A nanobody against a SEL1-like repeat protein from Bradyrhizobium

The target was a Bradyrhizobium SEL1-like repeat protein, or possibly one domain of it: MPAIRLFRPLAETGNAKAQHLVGVMYRKGQGVARNSARAFMWLSLAARRGDARAKAELQQVSQAMSPQEISQAGEMVQTCEASNYRACEY

The starting binder was a nanobody of 118 residues: EVQLVESGGGLVQPGGSLRLSCAASDYISSFLLVGWYRQAPGKGREFVAAITSGGRTGYADSVKGRFTISRDNSKNTVYLQMNSLRAEDTAVYYCAAISSPGPRFEYWGQGTQVTVSS

Co-folded model of the target and the binder:
């Protein structure tokens, strides 16, 4: 809970390291309820901004997700990026 | 650049079958998801079926038991076998892929028309 409240605002500025950390928190349920779609979204954003560890973790997360979850998470990525990280997590 | 090309659409009677193909210009196994979406006139695009890089498949409730998605990595192609077709399956069917990281996150084909006439 405290850690994610610190890092989410940084992730929303486009900071790849923060995006990676927030993605991991959703994957593992650290301070938030586990949420694979949100983990996928934040890890995808970090990977596209060059975070190599996020790329590897994205593969792991996607293997545990259903196709419907991946499709939904992909829409979340597009919405988040199109809004310049202002409309994430919907 | 990744290109997806659909084929196999057409006109069919209710109860009939069609097999759609989606050929990719890049390794199909490198995508996180490859799937099929459809859009009927005046409606939004809806999920139909998809397969993950690990081989897990998923289907919309409206097509479960009638449609089967499969992948042939050696041919870089994803297939949608559509059986027991109904008038409500009439739509343009799009192949789509999710890749990350890449120059784009999503890739879409041009679509292939499926028409089920009663």
């Amino acid at each position: 809970m405290p850690a994610i409240r610190l890092f989410r605002p940084l992730a929303e500025t486009g900071n790849a390291k923060a995006q990676h950390l927030v993605g991991v928190m959703y994957r593992k349920g650290q301070g938030v309820a586990r949420n694979s779609a949100r983990a996928f979204m934040w890890l995808s954003l970090a990977a596209r901004r060059g975070d190599a560890r996020a790329k590897a973790e994205l593969q792991q997360v996607s293997q545990a997700m259903s196709p419907q979850e991946i499709s939904q998470a992909g829409e979340m990525v597009q919405t988040c990026e199109a809004s310049n990280y202002r409309a994430c997590e919907y | 650049e990744v290109q997806l090309v659909e084929s196999g659409g057409g006109l069919v009677q209710p109860g009939g079958s069609l097999r759609l193909s989606c050929a990719a210009s890049d390794y199909i196994s490198s995508f996180l998801l490859v799937g099929w979406y459809r859009q009927a006139p005046g409606k939004g695009r809806e999920f139909v079926a998809a397969i993950t890089s690990g081989g897990r498949t998923g289907y919309a409730d409206s097509v479960k038991g009638r449609f089967t998605i499969s992948r042939d990595n050696s041919k870089n192609t994803v297939y949608l076998q559509m059986n027991s077709l109904r008038a409500e399956d009439t739509a343009v069917y799009y192949c789509a892929a999710i890749s990350s990281p890449g120059p784009r996150f999503e890739y879409w084909g041009q679509g292939t028309q499926v028409t089920v006439s009663s």

The site was mostly helical, running from target Phe40 to Gln78, with a short loop at Met65 and Ser66. Residues are numbered sequentially along each chain, not by an antibody scheme. All structures and changes in binding were predicted by computation, and none was confirmed by measurement.

In the binder's CDR1, Leu32 lay against target Phe40 and Leu58, and Leu33 against Pro67, Ile70 and Ser71. CDR2 met the target around its short loop, while CDR3 reached across the helices. From the framework, Tyr37 hydrogen-bonded to target Ser71 and Phe47 rested on target Gln68. Each variant was made from the best design so far, called the working design, and compared with it.

For the I98V variant, the predicted binding affinity declined. Ile98 in CDR3 had packed against target Ile70, and the variant could not be placed on the target with confidence. Valine is one carbon smaller, so it may have left that hydrophobic contact underfilled.

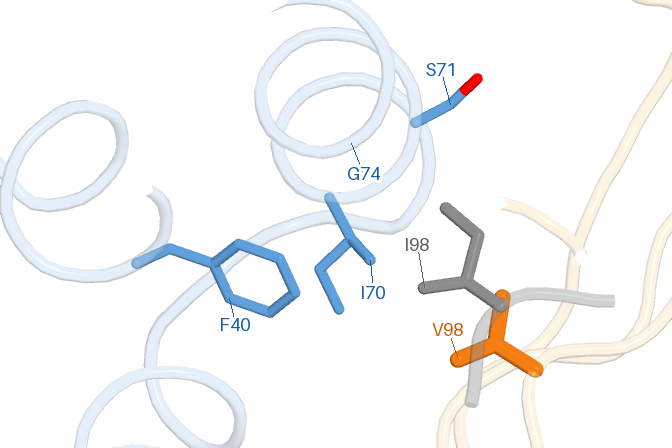
I98V near target Phe40, Ile70, Ser71 and Gly74, with the old side chain in gray, the new one in orange and target residues in blue. The close-ups each come from a single predicted structure, whose polar contacts are dashed; only those that persist from model to model count as bonds in the text.

In the F105Q variant, predicted recognition of the target was poorer. Phe105 in CDR3 had nestled among target Phe40, Arg48, Gly74 and Val77. No reliable model of the new complex emerged, but a flexible polar amide was probably a poor substitute for an aromatic ring on this largely nonpolar surface.

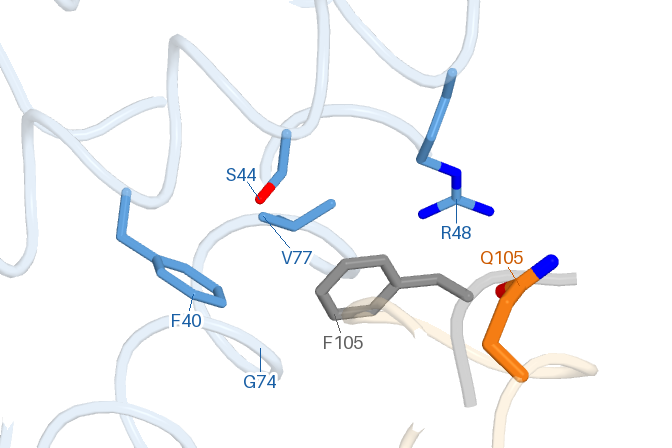
F105Q with target Phe40, Ser44, Arg48, Gly74 and Val77.

The modelled grip of the G58S variant on the target loosened. Gly58 in CDR2 had only grazed target Pro67 and Gln68. The variant's placement was uncertain, so contacts did not explain the loss.

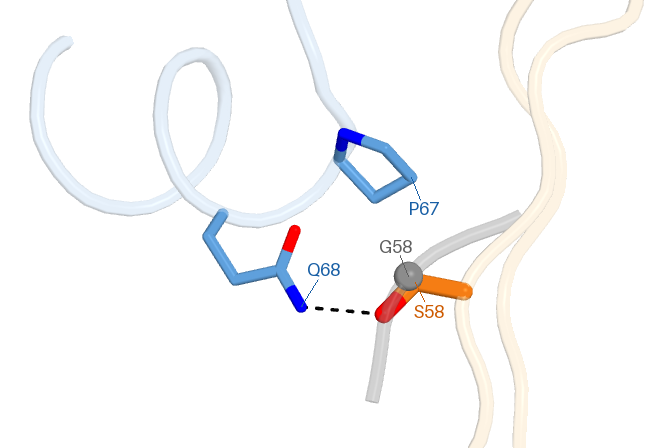
G58S beside target Pro67 and Gln68.

At the same binder position, G58K was predicted to be an affinity-reducing change. It put a long, charged side chain where glycine had skimmed target Pro67 and Gln68, which offer no opposite charge. Again there was no dependable model of the complex.

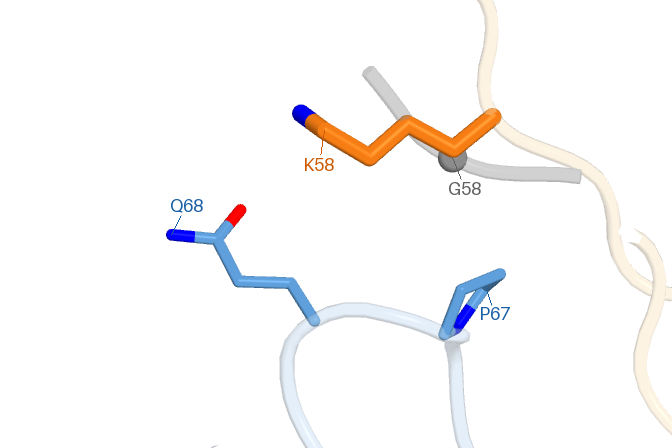
G58K beside target Pro67 and Gln68.

For the G58Y variant, computed affinity also declined, and the binding geometry was unresolved. With small, charged and aromatic replacements all faring worse, the likely issue was the loss of glycine itself, which fits tight spaces and adopts backbone angles that other residues resist.

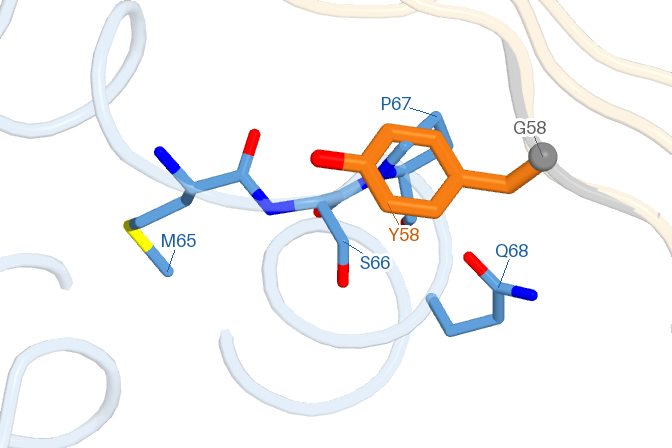
G58Y laid onto the working design's pose, with target Met65, Ser66, Pro67 and Gln68.

In the P101L variant, predicted recognition of the target was essentially intact. Pro101 in CDR3 had touched target Ala47 and Lys55, whereas leucine kept only Lys55. Elsewhere, binder Pro103 gained a backbone hydrogen bond to target Arg48 and binder Phe105 reached target Ser44, while binder Arg56 stopped packing against target Met65. Gains and losses apparently balanced, and the mutation was not kept.

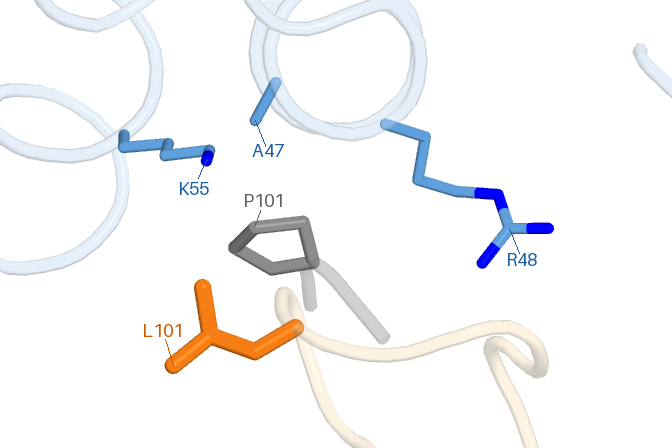
P101L with target Ala47, Arg48 and Lys55.

The grip of the R56N variant was predicted to loosen. Arg56 in CDR2 had hydrogen-bonded to the backbone of target Ala64 and Met65 and lain against Met65 and Pro67. Asparagine can also donate hydrogen bonds but may have been too short to reach, although no trustworthy pose was available to show this.

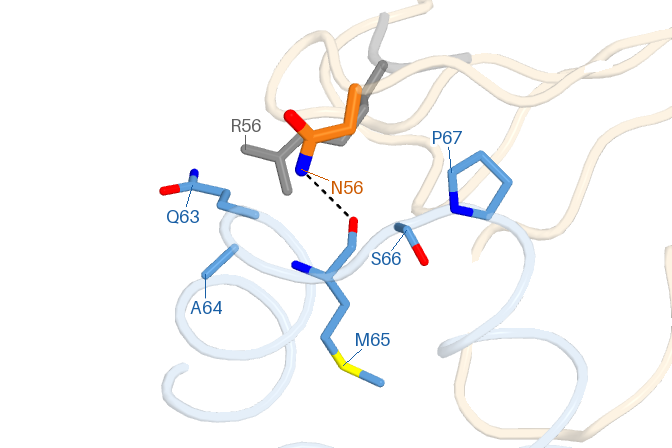
R56N beside the target stretch from Gln63 to Pro67.

The G58F mutation was computed to reduce affinity, and the complex could not be modelled with confidence. Phenylalanine lacks tyrosine's hydroxyl, so that group alone was unlikely to explain the earlier loss at this binder position.

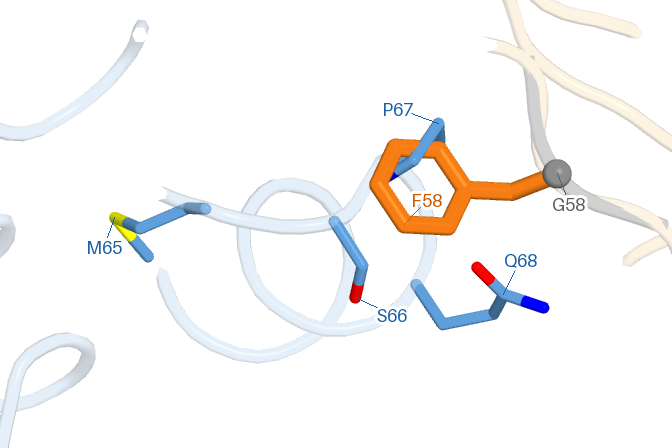
G58F laid onto the working design's pose, with target Met65, Ser66, Pro67 and Gln68.

For the L33R variant, the expected affinity fell. Leu33 in CDR1 had covered target Pro67, Ile70 and Ser71. Where arginine would sit was unclear, but burying its charge against a mostly nonpolar patch would plausibly be costly.

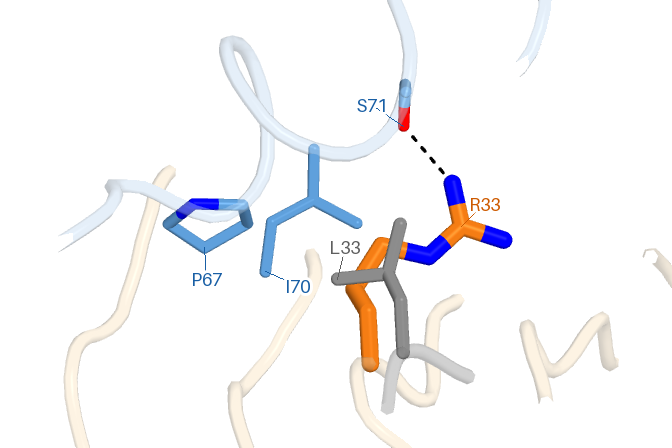
L33R with target Pro67, Ile70 and Ser71.

In the R56K variant, modelled recognition was about the same. Binder Lys56 still lay against target Pro67, lost the packing with Met65, and hydrogen-bonded to the backbone of Gln63 in place of Ala64 and Met65. Set beside R56N, this suggested that the position suited a long, positively charged donor, with some freedom in its backbone partner. The starting sequence remained the working design.

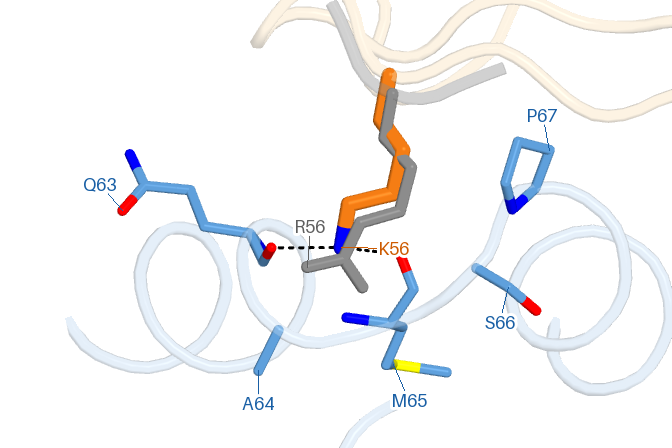
R56K beside the target stretch from Gln63 to Pro67.

The predicted grip of the P101E variant tightened. Like leucine, glutamate at this CDR3 position gave up target Ala47 and stayed against Lys55, but it also formed a salt bridge with that lysine, which probably made the difference. Binder Phe47 gained contact with target Ser71, and the backbone of binder Pro103 bonded to target Arg48. Binder Arg56 shifted a backbone bond from target Ala64 to Gln63 and lost its packing with Met65, while binder Glu106 lost its hydrogen bond to target Gln78. P101E entered the working design.

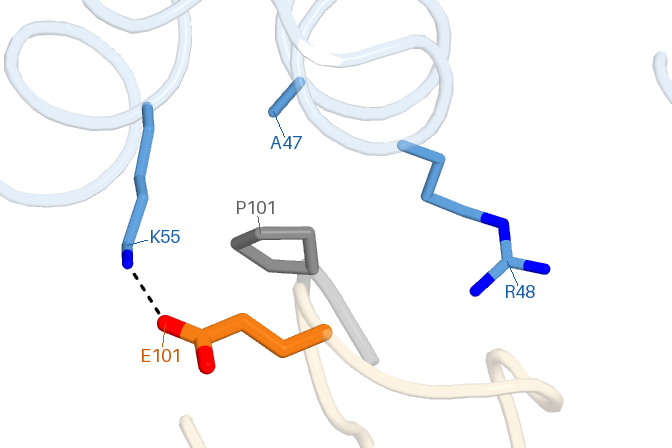
P101E with target Ala47, Arg48 and Lys55.

On this new background, G58S was an affinity-reducing change in the prediction. Where glycine had made little contact, binder Ser58 packed against target Pro67 and hydrogen-bonded to Gln68, and binder Thr52 picked up target Ile70. However, framework Tyr37 lost its bond to target Ser71, and framework Phe47 lost both Gln68 and Ser71. A side chain here seemed to ease the framework away from the target, showing how a new local bond can come at a greater cost elsewhere.

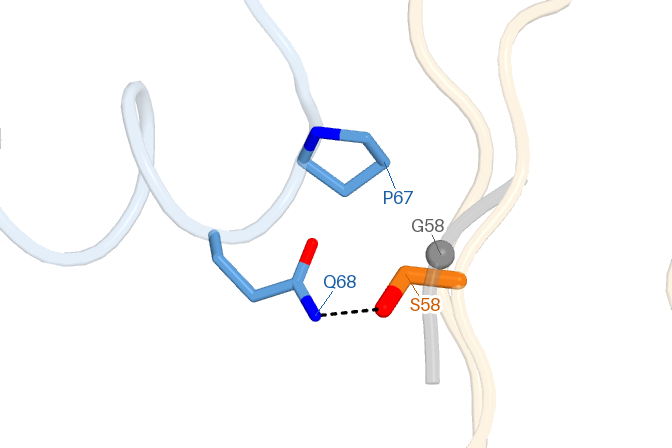
G58S in the P101E background, beside target Pro67 and Gln68.

In the T52N variant, predicted recognition of the target was far better. In the working design, Thr52 of CDR2 had simply rested on target Pro67, whereas asparagine hydrogen-bonded to the backbone of target Ser62, Gln63 and Met65. Carbonyls at the end of a helix often lack partners, and the amide probably had the reach and geometry to satisfy them. Binder Leu32 also gained target Ser62, and binder Ser53 bonded to target Gln59, while binder Arg56 moved its backbone bonding from target Gln63 and Met65 to Ala64. T52N was carried forward with P101E.

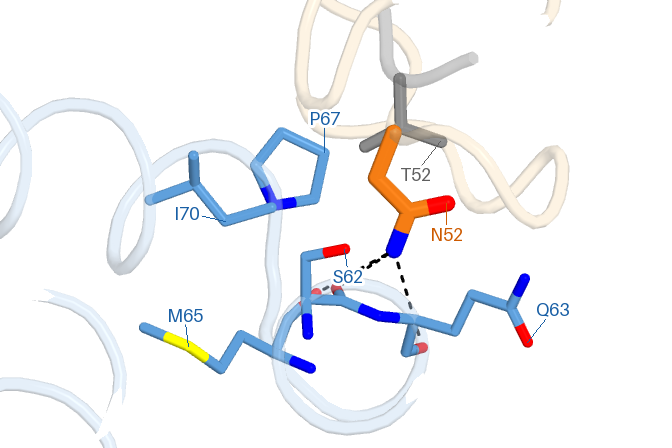
T52N with target Ser62, Gln63, Met65, Pro67 and Ile70.

The modelled grip of the G54E variant loosened sharply. Gly54 in CDR2 had scarcely met target Gln63. Glutamate packed against it and hydrogen-bonded to it, and binder Leu32 gained target Gln59, but binder Asn52 lost all its bonds to the target backbone. The larger residue had probably shifted CDR2 out of the position those bonds required.

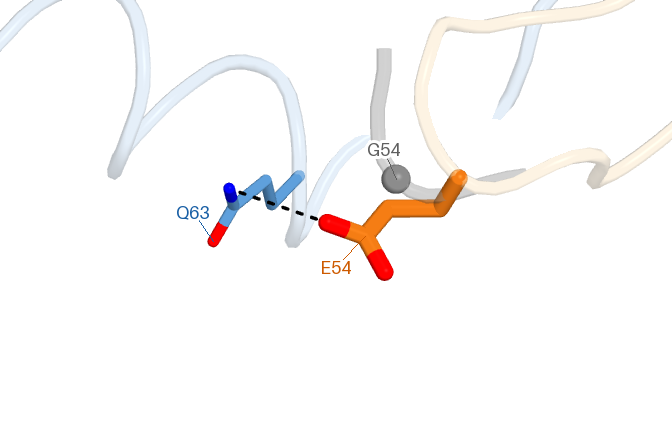
G54E beside target Gln63.

S53T was predicted to be a strongly affinity-reducing change. Ser53 in CDR2 had hydrogen-bonded to target Gln59, whereas threonine only brushed Gln59 and Gln63. The added methyl group may have turned the hydroxyl away, though the lost bond alone did not readily explain so large a drop.

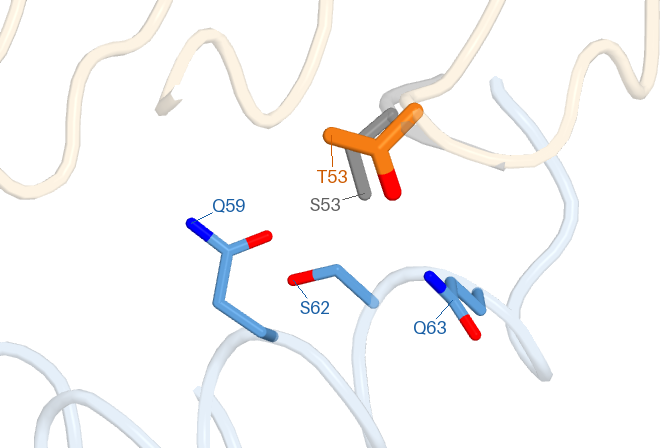
S53T with target Gln59, Ser62 and Gln63.

For the L32T variant, computed affinity declined. Leu32 in CDR1 had spanned target Phe40, Leu58 and Ser62, and the shorter, more polar threonine reached only Phe40. Binder Asn52 also lost its bond to the backbone of target Gln63, and binder Ser53 its bond to target Gln59. Leucine therefore appeared both to cover a hydrophobic patch and to steady the neighbouring CDR2.

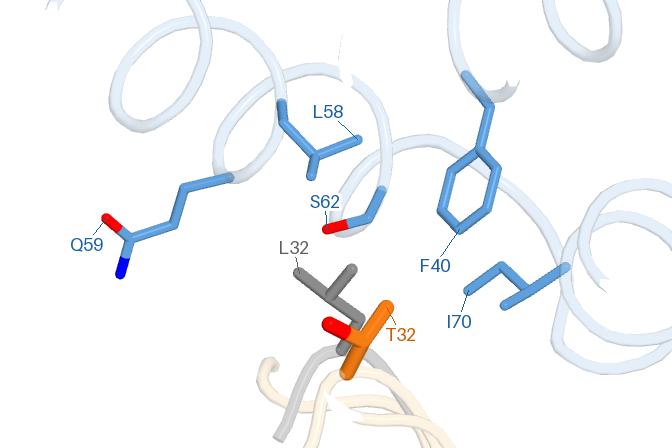
L32T with target Phe40, Leu58, Gln59, Ser62 and Ile70.

In the E106R variant, predicted recognition was better. Glu106 in CDR3 had by then only been leaning on target Gln78. Arginine kept that contact and added a hydrogen bond to the backbone of target Ser71. Its length and ability to donate to a carbonyl probably accounted for the gain, and its charge may also have suited nearby target Glu75. The mutation was kept.

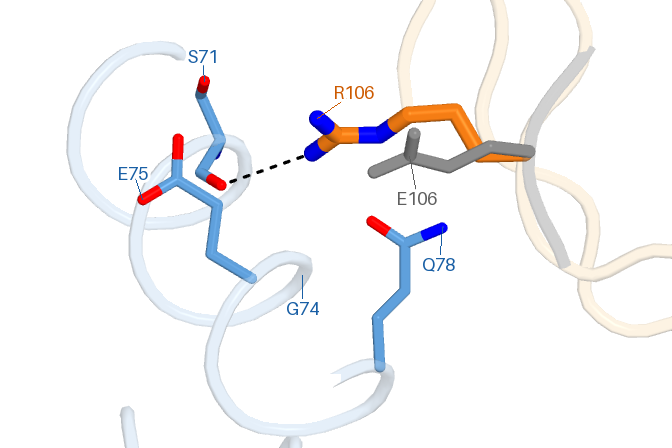
E106R with target Ser71, Gly74, Glu75 and Gln78.

The best design overall combined T52N, P101E and E106R. It was predicted to bind far better than the starting nanobody, and its interface was modelled with confidence. Its sequence was: EVQLVESGGGLVQPGGSLRLSCAASDYISSFLLVGWYRQAPGKGREFVAAINSGGRTGYADSVKGRFTISRDNSKNTVYLQMNSLRAEDTAVYYCAAISSEGPRFRYWGQGTQVTVSS

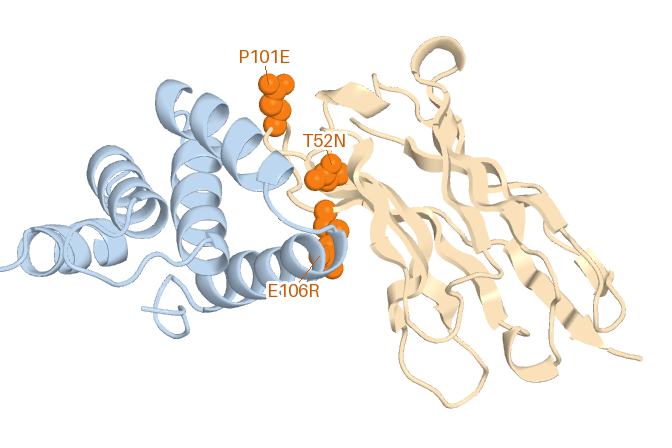
The final complex, with the target in pale blue, the binder in pale orange and the side chains changed by T52N, P101E and E106R as orange spheres.

Taken together, the predictions favored a binder with a nonpolar core and hydrogen-bond donors that reached the target's backbone. Binder Leu32 and Phe105 covered the surface around target Phe40, and binder Leu33 and Ile98 the surface around target Ile70. The smaller, polar or charged replacements tried at these positions all fared worse. The favored donors were asparagine at binder position 52, facing target Ser62, Gln63 and Met65, a long basic residue at 56, and arginine at 106. Glutamate was preferred at binder position 101, near target Lys55, and serine at 53, near target Gln59, although neither pairing was among the main contacts of the final model.

The predictions disfavored added bulk in CDR2, whether a replacement for Gly58, glutamate at 54 or just an extra methyl group at 53. Above all, they argued against buying a new local contact at the expense of Asn52's bonds to the target backbone, or of the hold of framework Tyr37 and Phe47 on target Ser71 and Gln68.